# Substitutions in a minibinder against a Bacteroidales HAD family hydrolase

The target is a HAD family hydrolase from Bacteroidales.

Target sequence: MGTEGKKIILFDMDMTLIDSSIAKQYGKNYKEVQKHISEFSLYEGIKEVVQQLSEQYIIYIVSGNVGSTIKKVIQYFQLNIPLENVYGYRQGYPMENLARKKKVMQVAIDSILQTHNISKSDIIYIGDEVDDYRACQEYGVNFVGCQWGNDELKQISEIRTINHPKEIFDIINSVVFIQ

Starting binder sequence: KRLEDMTYDELLDEYDDAVMGIRDGGEPVEDSDRELFEVALARTTAAQRDDLAEGIRRIIAASR

Predicted structure:
Amino acid sequence: MGTEGKKIILFDMDMTLIDSSIAKQYGKNYKEVQKHISEFSLYEGIKEVVQQLSEQYIIYIVSGNVGSTIKKVIQYFQLNIPLENVYGYRQGYPMENLARKKKVMQVAIDSILQTHNISKSDIIYIGDEVDDYRACQEYGVNFVGCQWGNDELKQISEIRTINHPKEIFDIINSVVFIQ
Amino acid sequence: KRLEDMTYDELLDEYDDAVMGIRDGGEPVEDSDRELFEVALARTTAAQRDDLAEGIRRIIAASR
């Protein structure tokens, strides 16, 4: 009797869970962004699918955004994701987008592998940007692309993508992931 | 909330927020920020997070 592989779900936050596009008007002023979290919205279906997934899977947020902002978003929208399952930007990490995402992902994956009896092939990242995909390629975790927040991933035909948050539960359960 | 009562993660969140206020928001460095930075350095060093501790040392040096 072997242990059946368990999936651990990593979510990007911006333009995947929440529509935070209005934050662009604040530029690099992340302190100002935190004052305006009430102006963000969840994408339709996100709260329900996160609740549904949390009943079967361990969920993390792994994002290039600042950790305190991510935690405030979870609390504001009452997402069923533990605050200890947040990995975000820390001061001192690389500032360039891809390098930052790689560093955040490295820290998250190292912690997850220390905490859980799983392999990288059991980890599924759900995100919207090419740089999310590139970071996943580097660390050997599975990627599912989301197209409801932007269309950046349409240019890359080999990426597995979905068009609505309601598709998340089914793709997690039915997808054969490359080992 | 007093610094000694914060968890490690709470402390790092406070550190990140303070640095963002200074670098992004143009806020002046206060003595309370310098105290926060020194505590954050001690806690990251104790946690063997040398990648974070190196950055904190640079912030401290830039804040004197």

All structures and binding effects here are computed predictions, and none is an experimental measurement.

## Step 1: D16H

Would D16H make the binder better? Probably not; it looks far worse. In the binder's first helix, Asp16 rests against target Arg90 and Gln91, forming a salt bridge to the arginine and a hydrogen bond to the glutamine's backbone. With histidine, no reliable bound arrangement emerges. A bulkier, mostly neutral ring is probably a poor replacement for the carboxylate beside Arg90. The starting design remains the baseline.

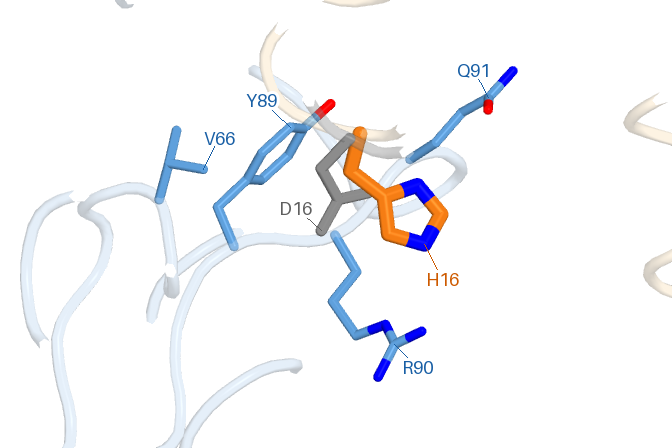
D16H near target Val66, Tyr89, Arg90 and Gln91, with the old side chain gray, the new one orange and target residues blue. In every panel, a dashed line is a polar contact in that particular model; the discussion ignores those that don't recur across predictions.

## Step 2: G25R

Does G25R raise predicted binding? It doesn't; it lowers it sharply. Binder Gly25, in the first helix, has no lasting contact with the target, yet arginine here leaves the binder's placement uncertain. Lost contacts cannot explain this. Perhaps the position needs glycine's flexibility, or a positive charge is unwelcome near the target's lysines. Glycine stays.

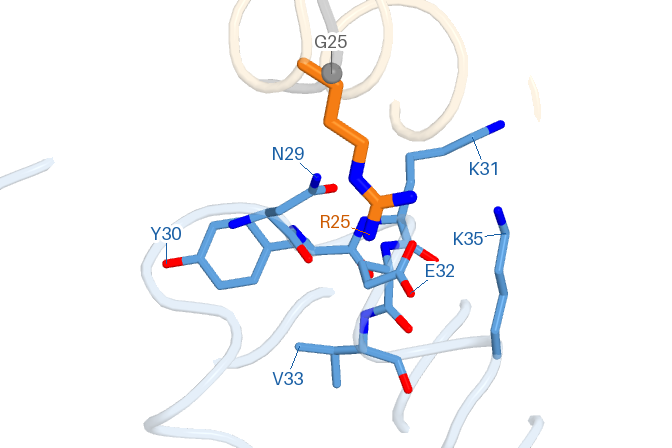
G25R overlaid on the baseline's pose, near target Asn29, Tyr30, Lys31 and Lys35.

## Step 3: G21K

Should G21K be considered a gain-of-binding variant? No, its predicted effect is about neutral. Binder Gly21, in the first helix, only grazes target Lys31, and the lysine replacing it finds no stable partner. Little is lost or gained, and the baseline stands.

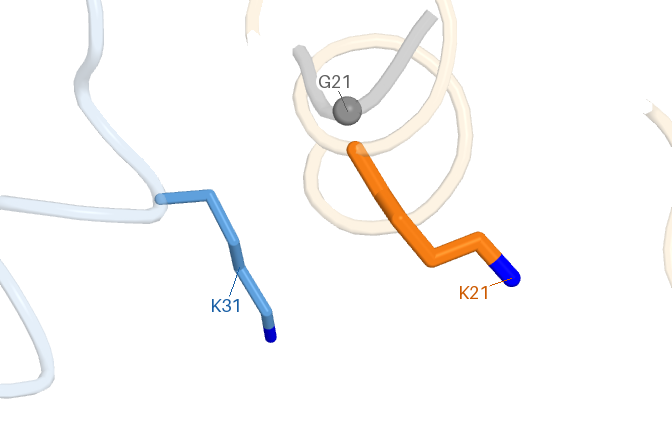
G21K beside target Lys31.

## Step 4: D51E

Would D51E improve the binder? Probably not; it looks much worse and is dropped. Asp51, in the binder's third helix, forms a salt bridge with target Lys103, whereas the glutamate variant has no convincing fit. The charge is the same, so the extra methylene may upset the local geometry. Even a conservative substitution can be costly.

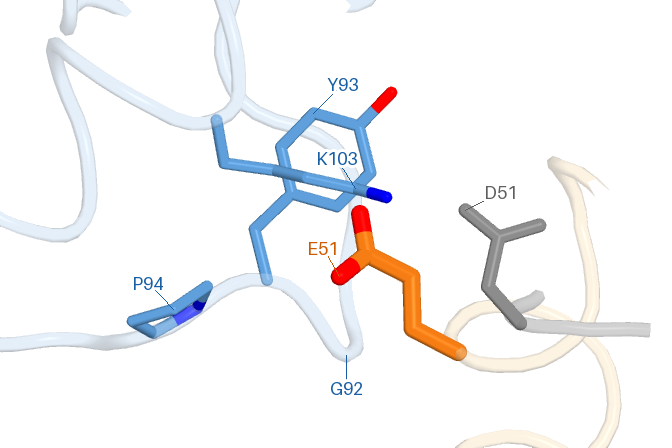
D51E overlaid on the baseline's pose, with target Gly92, Tyr93, Pro94 and Lys103.

## Step 5: E30T

Can you say whether E30T raises binding? In the prediction, it does. Neither glutamate nor threonine at this binder loop position keeps contact with the target, but elsewhere binder Asp13 now nestles against target Lys71, already its salt bridge partner. The effect seems indirect, perhaps through how the loop positions the first helix. E30T joins the baseline.

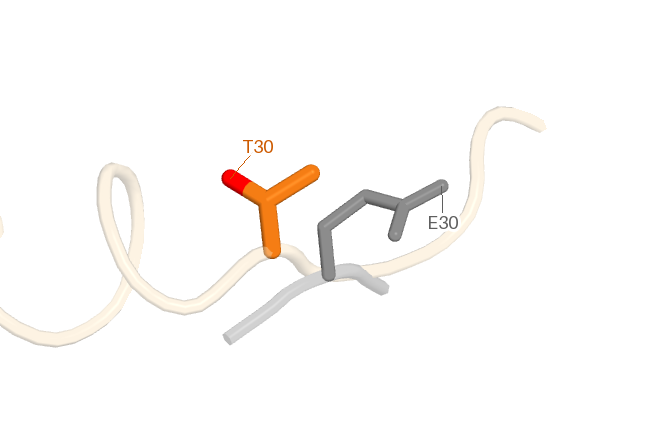
E30T, with no target residue near enough to draw.

## Step 6: G21N

Does G21N count as a gain-of-binding variant? No, on this baseline it loses a great deal of predicted binding. Where glycine only brushed target Lys31, asparagine lies against target Asn29 and Tyr30 and hydrogen bonds to the Tyr30 backbone. The binder shifts, bringing its Met20 onto target Tyr89 and its Asp24 onto target Lys28.

Meanwhile, binder Arg23 and Arg49 lose their hydrogen bonds to target Gln91 and Tyr93, respectively, and binder Asp13 loses its packing against target Lys71. These losses apparently outweigh the gains, and the baseline is unchanged.

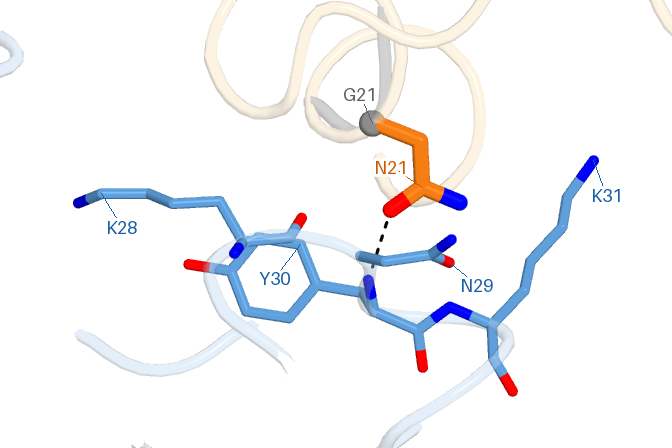
G21N with target Lys28, Asn29, Tyr30 and Lys31, the previous binder overlaid on the new pose.

## Step 7: L12F/E27L/L52A

Would L12F/E27L/L52A make a better binder? Probably not; it looks far worse. In the baseline, binder Leu12 in the first helix leans on target Arg90, binder Leu52 in the third helix leans on target Tyr93, and binder Glu27 in a loop skims target Lys31. The variant cannot be placed reliably. Phenylalanine may crowd the arginine, and alanine may leave a gap by the tyrosine, but the effects cannot be separated. None is kept.

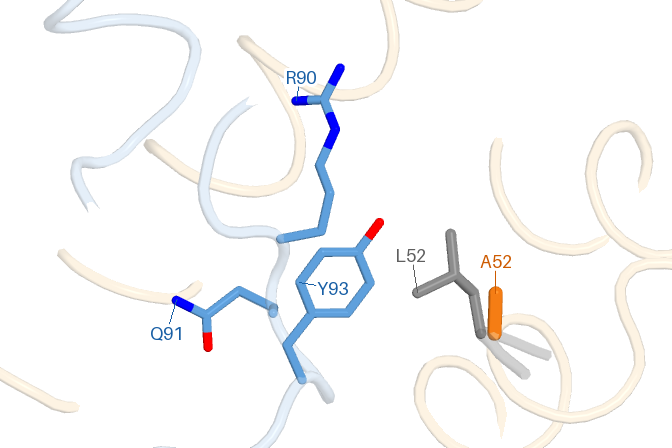
L52A overlaid on the baseline's pose, with target Arg90, Gln91 and Tyr93.

## Step 8: M20I

Does M20I raise modelled binding? It doesn't; it lowers it greatly. Met20, in the binder's first helix, makes hydrophobic contact with target Tyr30 and Val66, and isoleucine leaves the complex poorly defined. Being shorter and branched near the backbone, it may fit less readily than flexible methionine in this version of the interface. The baseline holds.

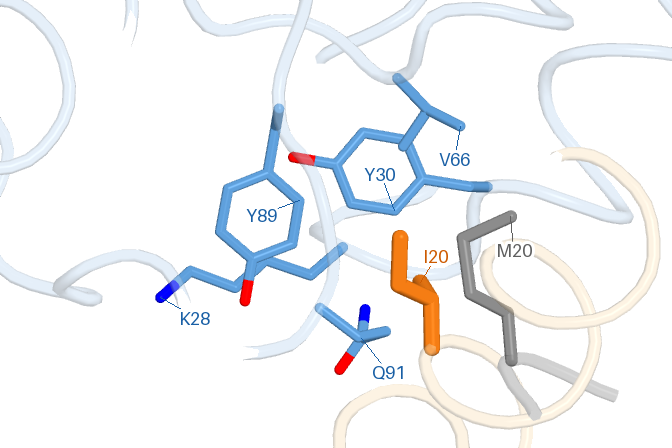
M20I among target Lys28, Tyr30, Val66, Tyr89 and Gln91.

## Step 9: D9N/M20I/R49D

Should D9N/M20I/R49D be considered a gain-of-binding variant? Yes, it is predicted to gain binding, and all three substitutions enter the baseline. In the binder's first helix, Asp9 had salt bridges to target Lys71 and Arg90 and a backbone hydrogen bond with Arg90; Asn9 simply hydrogen bonds to that arginine. Binder Ile20 meets target Tyr30, Lys31 and Gln91, where methionine met Tyr30 and Val66. In a binder loop, Arg49 hydrogen bonded to target Tyr93 but held a positive charge close to target Lys103; Asp49 forms a salt bridge with that lysine.

Elsewhere, binder Tyr15 and Asp24 gain hydrogen bonds to the backbones of target Gln91 and Tyr30, respectively, and Asp24 settles against target Asn29. Binder Asp13 loses its packing on target Ser68 and Lys71. Turning repulsion into attraction at Lys103 plausibly helps, but no variant isolates it. Since M20I alone did badly, its companions appear to change what position 20 can accept.

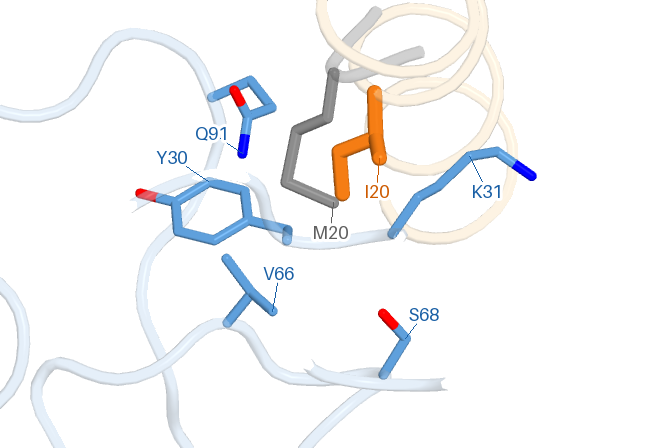
M20I with target Tyr30, Lys31, Val66, Ser68 and Gln91.

## Step 10: G21N

Would G21N make this baseline better? Probably, yes, and it is carried forward. Binder Asn21 turns glycine's faint contact with target Lys31 into a hydrogen bond, for which its neutral amide is well suited. In step 6, the same substitution moved the binder and broke other contacts. The intervening substitutions presumably let it reach Lys31 without that disruption.

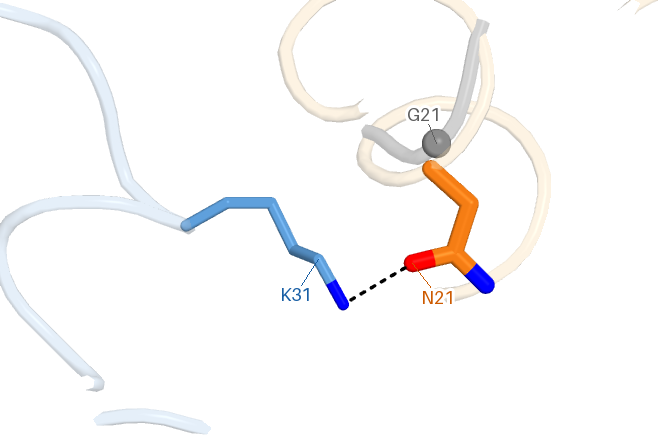
G21N beside target Lys31.

## Step 11: D24P

Can you say whether D24P raises binding? It doesn't; predicted binding falls. Asp24, in the binder's first helix, sits against target Asn29 and Lys31 and hydrogen bonds to the backbone of target Tyr30. Proline keeps none of this, and binder Ile20 loses touch with target Val66. Lacking a backbone amide hydrogen, proline may also distort the helix. Aspartate stays.

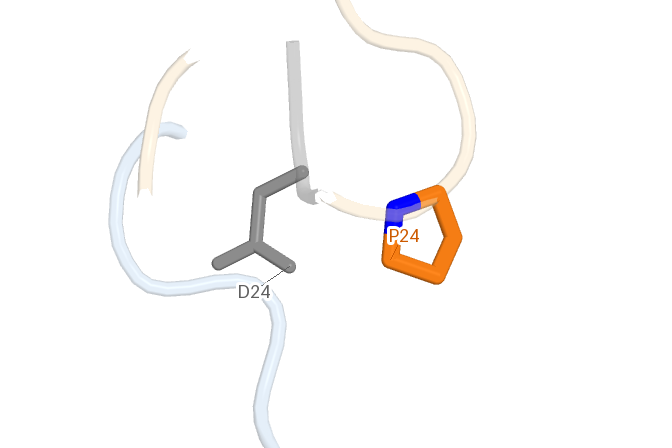
D24P, with the previous binder overlaid on the new pose and no target residue near enough to draw.

## Step 12: T45I/Q48G/D50T

Is T45I/Q48G/D50T a gain-of-binding variant? No, computed binding is about the same. The binder's Thr45 lies in the second helix, Gln48 in the following loop and Asp50 in the third helix. None engages the target consistently before or after substitution, which fits the flat result. The baseline is retained.

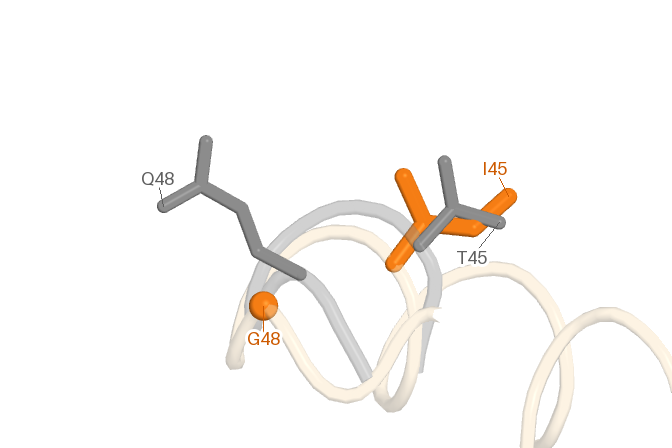
T45I and Q48G, with no target residue near enough to draw.

## Step 13: L12Y

Would L12Y improve the binder? Probably not; it looks far worse. Binder Leu12 lies against target Arg90 and makes a backbone hydrogen bond with it. Tyrosine still touches the arginine, as binder Tyr8 now does, but the hydrogen bond disappears, along with the salt bridges from binder Asp13 and Asp16 to Arg90. The larger ring may displace the arginine from its acidic partners. Leucine stays.

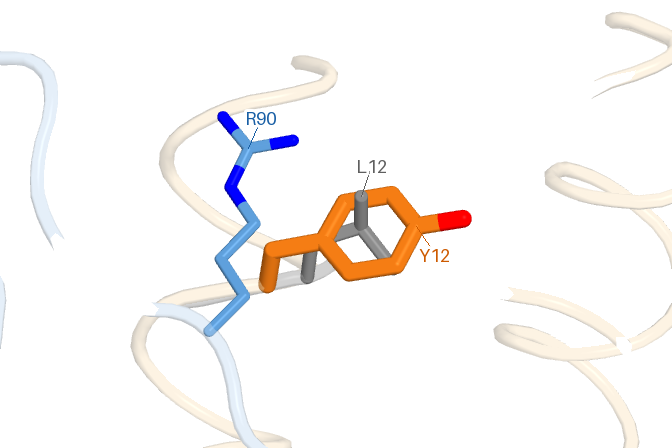
L12Y beside target Arg90.

## Step 14: R58H

Does R58H raise predicted binding? It doesn't; the prediction is essentially flat. Arg58, in the binder's third helix, only just reaches target Gly92, and histidine makes no persistent contact. So marginal a contact probably contributes little, and the substitution is not adopted.

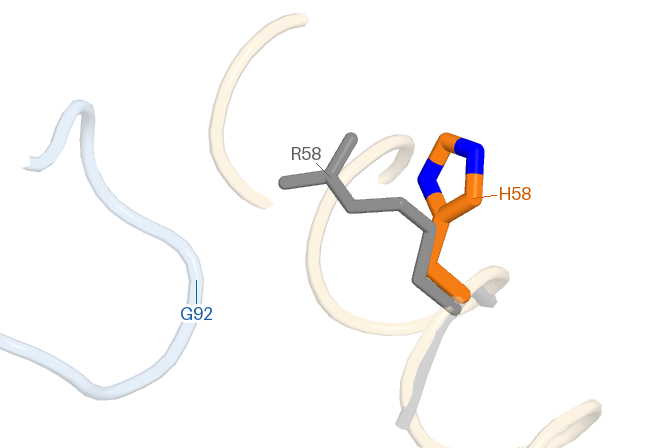
R58H near target Gly92.

## Step 15: L12A

Should L12A be considered a gain-of-binding variant? No, it suffers a large predicted loss and is discarded. Alanine still touches target Arg90 but lacks the backbone hydrogen bond seen with leucine. Binder Ile20 and Ile59 come away from target Gln91, and binder Leu52 from target Gly92.

New hydrogen bonds from binder Asp17 and Asp49 to target Ser68 and Tyr93, respectively, do not compensate, nor does binder Asp51 resting on target Lys103. Taken with L12Y, this suggests that leucine's size and shape help seat the wider interface.

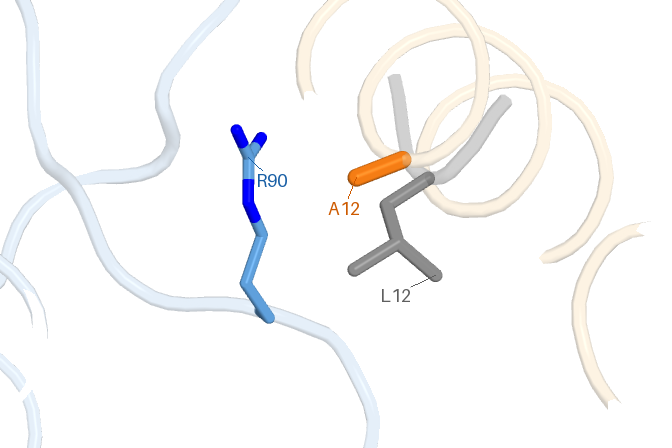
L12A beside target Arg90.

## What does this target want from a binder?

The best design comes from step 10. It carries D9N/M20I/G21N/E30T/R49D, has a confidently modelled interface and is predicted to be far better than the start.

Final sequence: KRLEDMTYNELLDEYDDAVINIRDGGEPVTDSDRELFEVALARTTAAQDDDLAEGIRRIIAASR

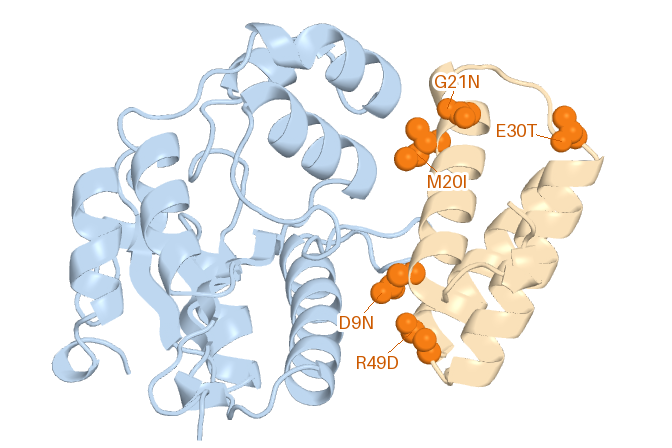
The whole final complex, with the target pale blue, the binder pale orange and side chains that differ from the start as orange spheres.

The predictions favor acidic side chains facing the target's positive charges: binder Asp13 with target Lys71 and Arg90, binder Asp16 with Arg90, and binder Asp49 with target Lys103. They also favor medium-sized hydrophobic side chains around the target's loop from Arg90 to Tyr93. Binder Leu12 and Leu52 lie against Arg90, with Leu52 extending to Gly92 and Tyr93. Binder Val19, Ile20 and Ile59 meet target Gln91, whose backbone hydrogen bonds with binder Tyr15 and Asp16.

Farther along the first helix, the favored arrangement sets hydrophobic Ile20 against target Tyr30, Lys31 and Val66, followed by polar side chains. Binder Asn21 hydrogen bonds to Lys31, while binder Arg23 and Asp24 reach the backbones of target Lys28 and Tyr30. Ile20 and Asn21 are favored only in designs that also carry Asn9 and Asp49. Away from the interface, threonine is preferred to glutamate at binder position 30.

In the binders where they were tried, the predictions disfavor alanine or tyrosine at position 12, histidine at 16, proline at 24, arginine at 25 and glutamate at 51. Above all, they favor adding contacts while preserving those around target Arg90 and Gln91.